The target, 2-iminobutanoate/2-iminopropanoate deaminase, offers an antibody a site made almost entirely of loops. Prolines, glycines and serines lie among aliphatic and basic side chains, so a binder must cover scattered nonpolar patches while also accommodating positive charge and exposed backbone.

Target sequence: MSSLIRKVITAAKNPRPIGPYSHAVLVDRTMYISGQVGLDPSSGKLVPGGVAEEAKQALTNMFEILKAAGCDFTNVVKTTVFLTDMNDFGTVNEVYKQFFKSDFPARSAYQVAALPIGAHVEIEAIAVQGPLTTASL

Starting antibody Fv: VH: EVQLVQSGAEVKKPGASVKVSCKASGYNFRLFIMHWVRQAPGQGLEWIGGIEAYDDDTIYRRKFQGRVTMTADTSTSTVYMELSSLRSEDTAVYYCAREQGLALAYWGQGTLVTVSS VL: DVQVTQSPSSLSASVGDRVTITCRSSQSLSEFSTDTALSWYLHKPGKAPQLLIYEISDRASGVPDRFSGSGSGTDFTLTISSLQPEDFATYYCMQLHGNTFTFGQGTKVEIK

A model of the two together, with the target as the first chain:
Amino acid sequence: MSSLIRKVITAAKNPRPIGPYSHAVLVDRTMYISGQVGLDPSSGKLVPGGVAEEAKQALTNMFEILKAAGCDFTNVVKTTVFLTDMNDFGTVNEVYKQFFKSDFPARSAYQVAALPIGAHVEIEAIAVQGPLTTASL
Amino acid sequence: EVQLVQSGAEVKKPGASVKVSCKASGYNFRLFIMHWVRQAPGQGLEWIGGIEAYDDDTIYRRKFQGRVTMTADTSTSTVYMELSSLRSEDTAVYYCAREQGLALAYWGQGTLVTVSS
Amino acid sequence: DVQVTQSPSSLSASVGDRVTITCRSSQSLSEFSTDTALSWYLHKPGKAPQLLIYEISDRASGVPDRFSGSGSGTDFTLTISSLQPEDFATYYCMQLHGNTFTFGQGTKVEIK
Repeated sequence: MSSLIRKVITAAKNPRPIGPYSHAVLVDRTMYISGQVGLDPSSGKLVPGGVAEEAKQALTNMFEILKAAGCDFTNVVKTTVFLTDMNDFGTVNEVYKQFFKSDFPARSAYQVAALPIGAHVEIEAIAVQGPLTTASL
Repeated sequence: EVQLVQSGAEVKKPGASVKVSCKASGYNFRLFIMHWVRQAPGQGLEWIGGIEAYDDDTIYRRKFQGRVTMTADTSTSTVYMELSSLRSEDTAVYYCAREQGLALAYWGQGTLVTVSS
Repeated sequence: DVQVTQSPSSLSASVGDRVTITCRSSQSLSEFSTDTALSWYLHKPGKAPQLLIYEISDRASGVPDRFSGSGSGTDFTLTISSLQPEDFATYYCMQLHGNTFTFGQGTKVEIK
């Protein structure tokens, strides 16, 4: 009986995970991506300019993780968007649309009391490797 | 801008300890691993160990296990390396270096430690 | 422990020469994880080491494109396509494996 292989995915350009977590974990073809915040990868500081700039940087950091596993945003099947203020959802959606163009992932979004480093948005994802074919009904 | 500034040169006798500091600025100190590397005269670079600044979790090269202690002070953004039971072969320039890209991307200026009788 | 061996230990070259330095590790980079890596450094006396190449082939910020890295498995190469006066230095490869770093012994590039 063969076991499934668990792969730790690390995006070299992003800060190495400090603490008990990985950038992503890949099992079979499914990759579970840790929540990304608007952190400048070189300084580890929150990018200035508000929640829109944070969302853009968070998704840019996510792309480095996707790329490390041979994926892009078309491989993402689920996202969860955490906000410190639900009034920001419209602004975050406009940024989100720049990265997710069609065949949108399943998504949850909700407000939380706080996020790491004082971030106003955090986005986690689940991706599936390989070419995906979208079926019509 | 990332900057790492180390403490000044030290002269020690065999059997003593030395504590070298590395003050960091220009980045979120808690999110990066700081490493220490040394170079003895006429020798190559030698990695000593690294420390996660947030929780003081450390990894030491086996050769230094038991003689080296690394600590971090997040309130001053400073990492310390203490090397005990000094010998003449511990004479070297000691560098702190911050990790990025699974590599040592930013370096301190170096601290000469001389161990002599 | 991981052993990392560079070749040659030293070489003499002239400005404009193509220089190749090799690095061999006793441990392969893992195909099942991205937490193993190989990087290259330049070191001059009296100065801190400088990162040139990370992730085998990616140039660090500000590093001229005459520096390139390649390789896989256990065998890696740093190439300087046209040596400049400022490139006379000692070069080191370094492997990350199992949360520890190991430097090669260094390669001194001297002016002929």

Binder residues are marked HC (heavy chain) or LC (light chain) and are numbered sequentially along each chain. Each mutant is made from, and compared with, the best design so far, called the incumbent. Every structure, and every gain, loss or lack of change, is a computational estimate rather than a measurement.

## Mutant 1

HC R30I + HC E99Y is predicted to be damaging. In the starting design, HC E99 in CDR-H3 forms a salt bridge with target R16, while HC R30 in CDR-H1 only grazes target I18. The mutant cannot be placed reliably on the target. Tyrosine cannot replace the carboxylate's charge, so the lost salt bridge is the likelier cause, although the mutations are not separated.

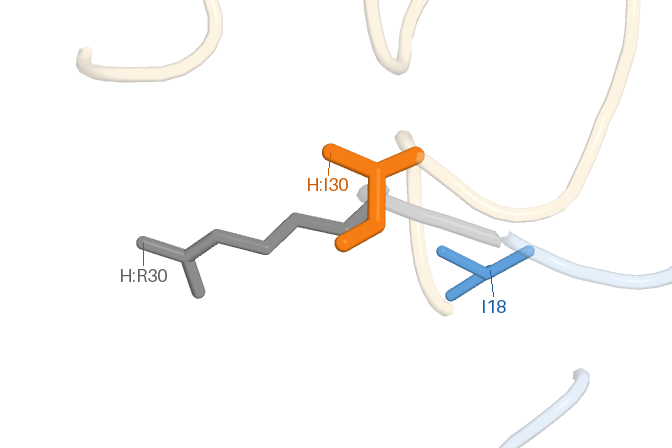
HC R30I beside target I18, with the old side chain in gray, the new one in orange and the target in blue. In every panel, a dashed line is a polar contact in that particular model; a bond that most other predictions lack is treated as absent in the text.

## Mutant 2

HC I33L + HC Q100K underperforms in silico. In the incumbent, HC I33 in CDR-H1 rests against target R16 and I18, and HC Q100 in CDR-H3 hydrogen-bonds to target S42. No dependable complex emerges for the mutant. Leucine's different branching could spoil the fit, or lysine could be a poor substitute for the neutral amide.

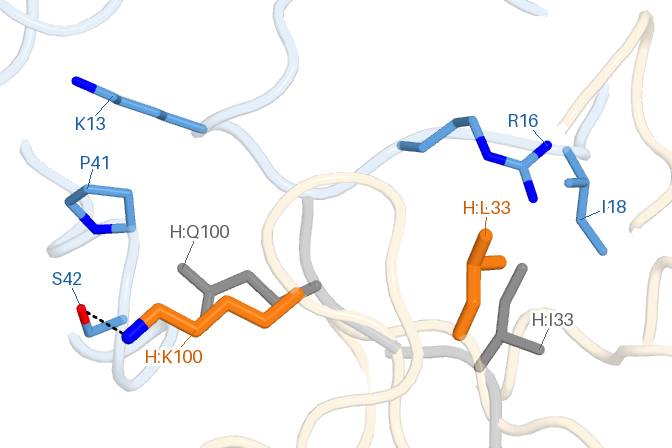
HC I33L + HC Q100K with target K13, R16, I18, P41 and S42.

## Mutant 3

With HC F32M, predicted affinity decreases. The CDR-H1 phenylalanine lies against target P15, S43 and G44, bridging two loops. The mutant's binding mode is uncertain, but this single mutation suggests that a flat, rigid ring suits that surface better than a flexible nonpolar chain.

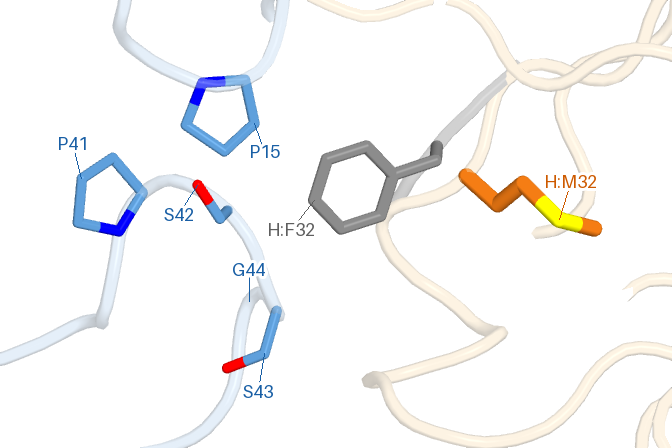
HC F32M laid onto the incumbent's pose, near target P15 and P41 through G44.

## Mutant 4

HC E52M + HC Q100T + LC T34S is predicted to diminish binding. Beforehand, HC E52 in CDR-H2 contacts target I18, HC Q100 hydrogen-bonds to target S42, and LC T34 in CDR-L1 hydrogen-bonds to target T10. A threonine at HC 100 may be too short to reach its partner, but without a trustworthy mutant structure the loss cannot be assigned.

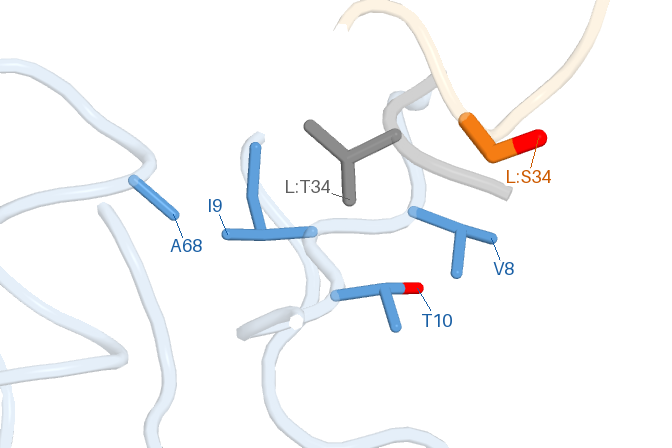
LC T34S with target V8, I9, T10 and A68.

## Mutant 5

The pair HC H35E + LC D35N is predicted to be harmful. Neither original residue, in CDR-H1 and CDR-L1 respectively, makes a persistent contact with the target, and the mutant's placement is unresolved. The contacts do not explain this result.

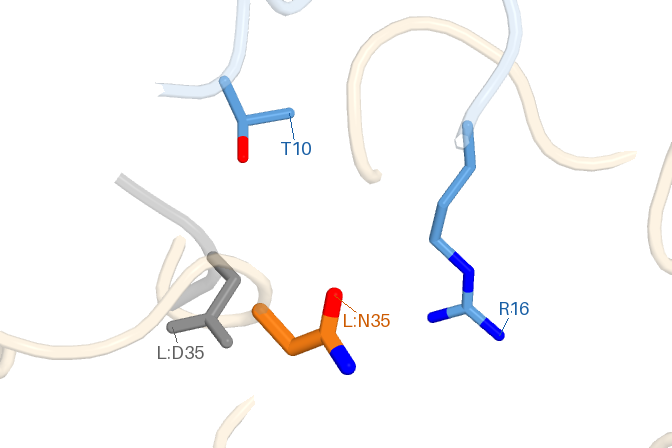
LC D35N with target T10 and R16.

## Mutant 6

HC N28L + HC Q100N + LC T34I underperforms the incumbent in silico. HC N28 in CDR-H1 hydrogen-bonds backbone to backbone with target S43, and through its side chain to the backbone of target G44. Leucine cannot make that side-chain bond, isoleucine lacks the hydroxyl that LC T34 offers target T10, and asparagine shortens the reach of HC 100 toward target S42. Lost hydrogen bonds are a plausible cause, though no reliable pose confirms it.

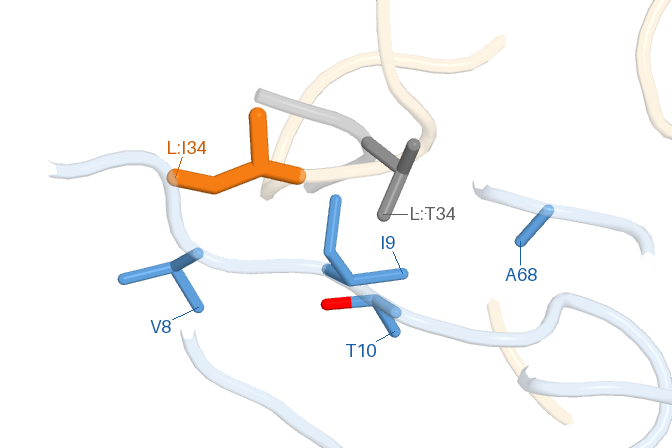
LC T34I with target V8, I9, T10 and A68.

## Mutant 7

For HC R30E + HC F32L + HC Y106L, predicted affinity decreases. HC R30 and the CDR-H3 residue HC Y106 only brush target I18 and S42, respectively, whereas HC F32 is closely engaged. The mutant's contacts are uncertain, but mutant 3 makes removal of the phenylalanine ring the leading suspect.

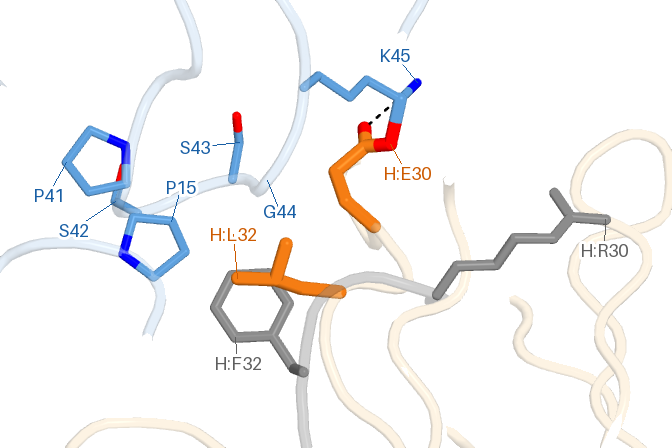
HC R30E + HC F32L with target P15 and P41 through K45.

## Mutant 8

HC L31V + LC T34S is predicted to be advantageous and becomes the incumbent. In CDR-H1, HC L31 contacts only target G44, while the valine also meets target P15 and L39. The compact, branched side chain appears to nest better between these loops. Meanwhile, LC 34 gives up its hydrogen bond and packing with target T10, instead bonding to the backbone of target V8 and resting against target I9. Either mutation could supply the gain.

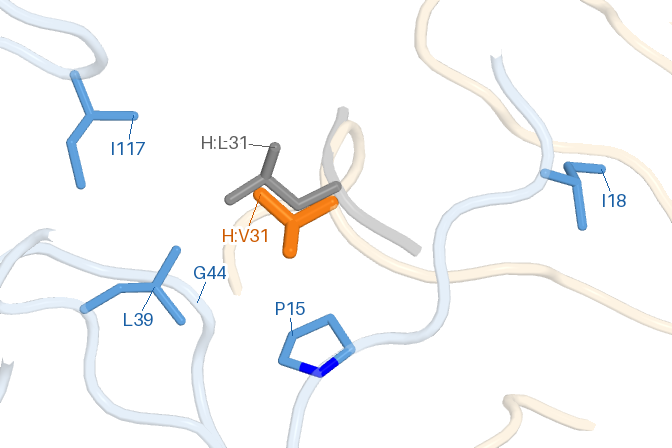
HC L31V with target P15, I18, L39, G44 and I117.

## Mutant 9

HC Y27Q is predicted to be damaging. The CDR-H1 tyrosine leans on target S43, and the glutamine mutant has no well-defined pose. A broad aromatic face probably covers this turn better than a flexible amide, and may also help hold CDR-H1 in shape.

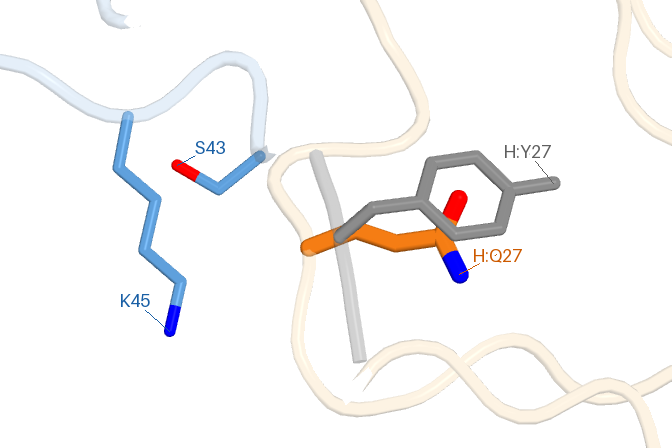
HC Y27Q beside target S43 and K45.

## Mutant 10

HC Y27S + HC H35W is predicted to diminish binding sharply. Serine removes the ring next to target S43, while tryptophan adds bulk where HC H35 now lightly touches target R16. The complex cannot be modelled with confidence, so lost packing and new crowding both remain possible causes.

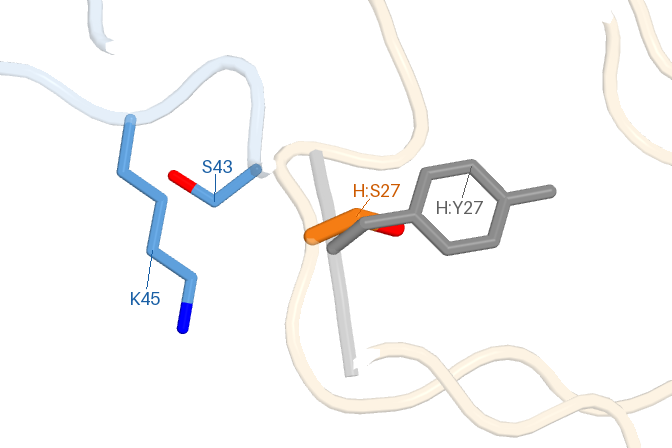
HC Y27S beside target S43 and K45.

## Mutant 11

HC D57S outperforms the incumbent in silico by a wide margin and is carried forward. This CDR-H2 position sits against target I18 both before and after, so the contacts alone do not explain the gain. One inference is that a small, neutral hydroxyl costs less to shield from water beside an isoleucine than a carboxylate does.

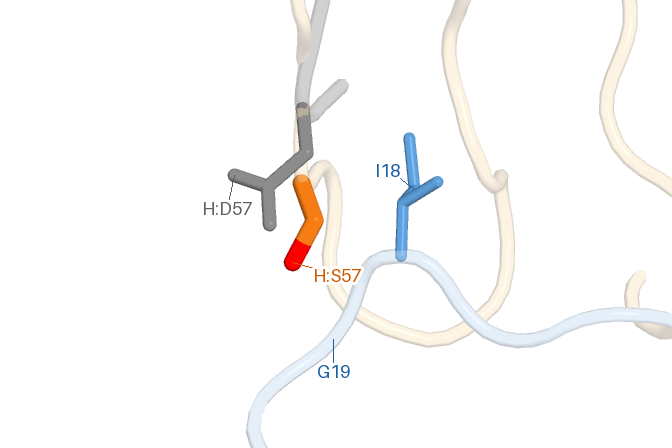
HC D57S with target I18 and G19.

## Mutant 12

HC V31I is predicted to be tolerated, with no clear change, and the incumbent keeps valine. Both side chains contact target P15, L39 and G44. The site seems to accept either beta-branched residue without rewarding the extra carbon.

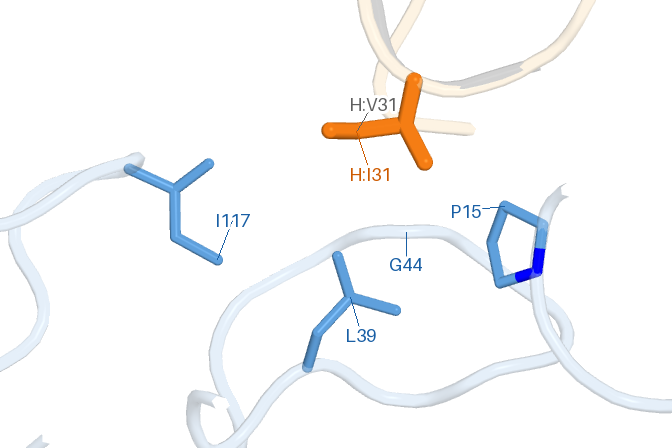
HC V31I with target P15, L39, G44 and I117.

## Mutant 13

LC S33Y + LC G98W is predicted to be harmless, but brings no advantage and is not retained. In CDR-L1, tyrosine trades the serine's hydrogen bond to the backbone of target V8 for packing against that residue. In CDR-L3, LC 98 only skims target R16 as either glycine or tryptophan. Nearby, LC F32 and LC S34 gain backbone hydrogen bonds with target V8, and LC F32 meets target I5. Added contacts therefore need not raise predicted affinity.

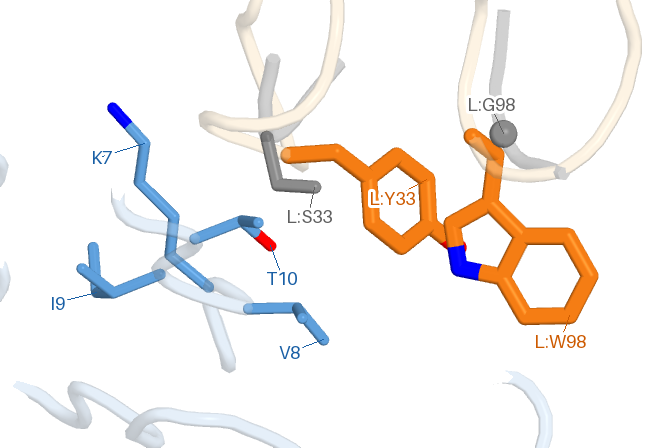
LC S33Y + LC G98W with target K7 through T10.

## Mutant 14

HC F32I + HC E52W + HC T58M is predicted to be severely harmful. HC F32 covers target P15, S42, S43 and G44 in the incumbent, but isoleucine keeps only the last of these. HC E52 contacts target I18 and hydrogen-bonds to the backbone of target I18 and G19, whereas tryptophan merely grazes target R16 and P17. HC 58 in CDR-H2 loses a faint contact with target I18.

The pose also shifts. HC V31 leaves target P15 and L39 for I18, HC I33 loses target R16, and HC Y54 and HC L102 pick up target I18 and T10, respectively. Removing a ring at one position while inserting a bulky one at another plausibly unseats the heavy chain.

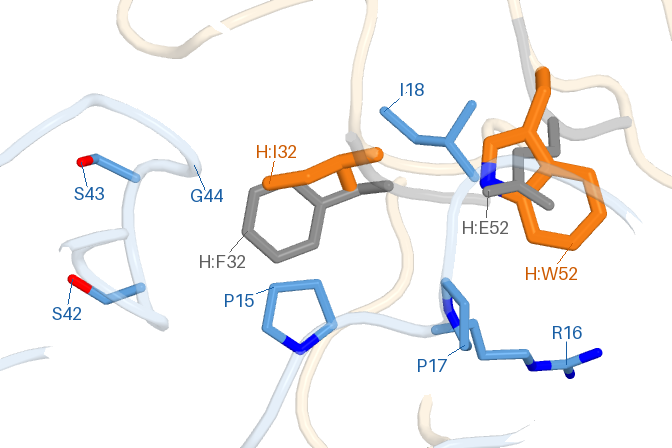
HC F32I + HC E52W with target P15 through I18 and S42 through G44.

## Mutant 15

With HC F32L + HC G101D, predicted affinity decreases steeply. In the incumbent, HC F32 spans two target loops and HC G101 in CDR-H3 hydrogen-bonds backbone to backbone with target A12. The mutant yields no credible pose. Loss of the ring is again a likely contributor, and the aspartate's share is unknown.

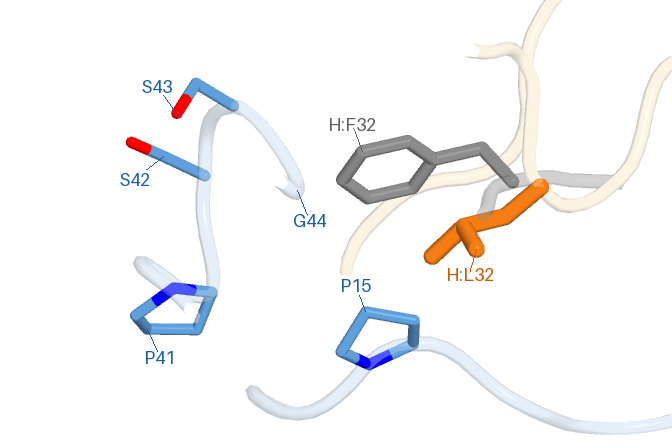
HC F32L laid onto the incumbent's pose, near target P15 and P41 through G44.

## Mutant 16

HC E52Q + LC S34T is predicted to boost binding, and both mutations are kept. HC 52 stays against target I18, while its hydrogen bonds move from the backbone of target I18 and G19 to that of R16 and I18. An amide can donate as well as accept hydrogen bonds and carries no charge, which may suit backbone next to a nonpolar side chain. LC 34 returns to its starting threonine, exchanging a marginal contact with target T10 for one with target V8. The contacts point toward the glutamine, but its effect is not isolated.

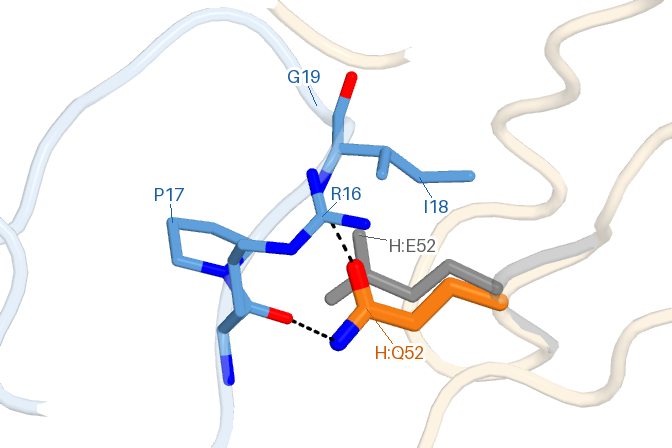
HC E52Q with target R16, P17, I18 and G19.

## Mutant 17

HC D56G + HC G101R + LC D35A is predicted to be helpful and replaces the incumbent. HC 101 loses its backbone hydrogen bond with target A12, and the arginine lies against target K13. Both side chains are positive, so this is presumably packing of their aliphatic portions. HC 56 in CDR-H2 has no lasting target contact in either form. LC 35 releases target T10, which LC T34 now contacts, and HC L102 loses its contact with target R16. Removing the aspartates may lower the cost of shedding water, but no single mutation can be credited.

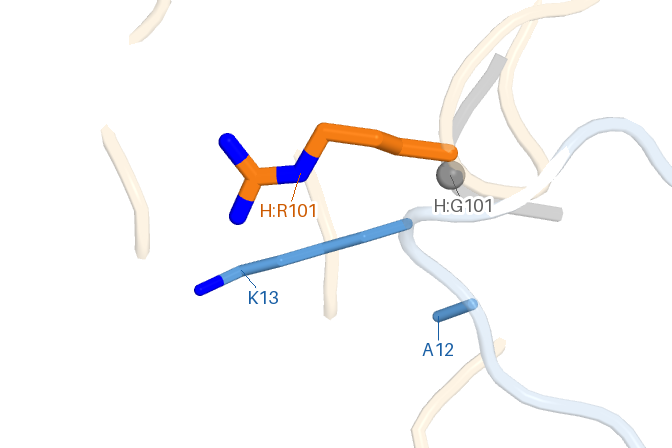
HC G101R with target A12 and K13.

## The resulting design

Mutant 17 is the best design overall and far outperforms the start in silico, with a confidently modelled interface. Relative to the start, it carries HC L31V + HC E52Q + HC D56G + HC D57S + HC G101R + LC D35A.

Final sequence: VH: EVQLVQSGAEVKKPGASVKVSCKASGYNFRVFIMHWVRQAPGQGLEWIGGIQAYDGSTIYRRKFQGRVTMTADTSTSTVYMELSSLRSEDTAVYYCAREQRLALAYWGQGTLVTVSS VL: DVQVTQSPSSLSASVGDRVTITCRSSQSLSEFSTATALSWYLHKPGKAPQLLIYEISDRASGVPDRFSGSGSGTDFTLTISSLQPEDFATYYCMQLHGNTFTFGQGTKVEIK

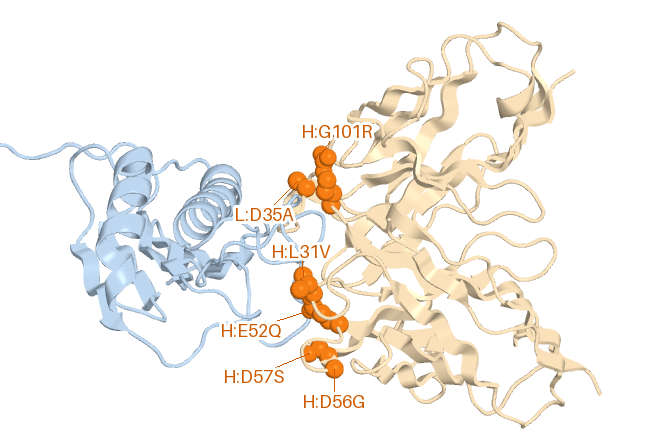
The whole final complex, with the target in pale blue, the binder in pale orange and side chains that differ from the start as orange spheres.

## What the predictions favor

Against target P15, L39 and S42 through G44, the predictions favor aromatic rings at HC 27 and HC 32, with valine or isoleucine at HC 31. HC N28 and HC R98 add hydrogen bonds to the target backbone there, although neither is tested alone.

Around target I18, they favor neutral polar side chains: most clearly serine at HC 57, and probably glutamine at HC 52. HC I33 and HC I59 provide the nonpolar contact. Negative charge appears useful where it has a partner, as in the salt bridge from HC E99 to target R16, a residue also held by packing from LC L96 and a hydrogen bond from LC N99.

The edge from target V8 to K13 looks more permissive, accepting serine or tyrosine at LC 33, serine or threonine at LC 34, and glycine or arginine at HC 101. The predictions argue against removing the rings at HC 27 and HC 32 or placing aspartate at HC 57. Less certainly, because the evidence comes from combined mutations, they also disfavor large nonpolar residues at HC 52, replacement of HC Q100 and loss of the HC E99 salt bridge.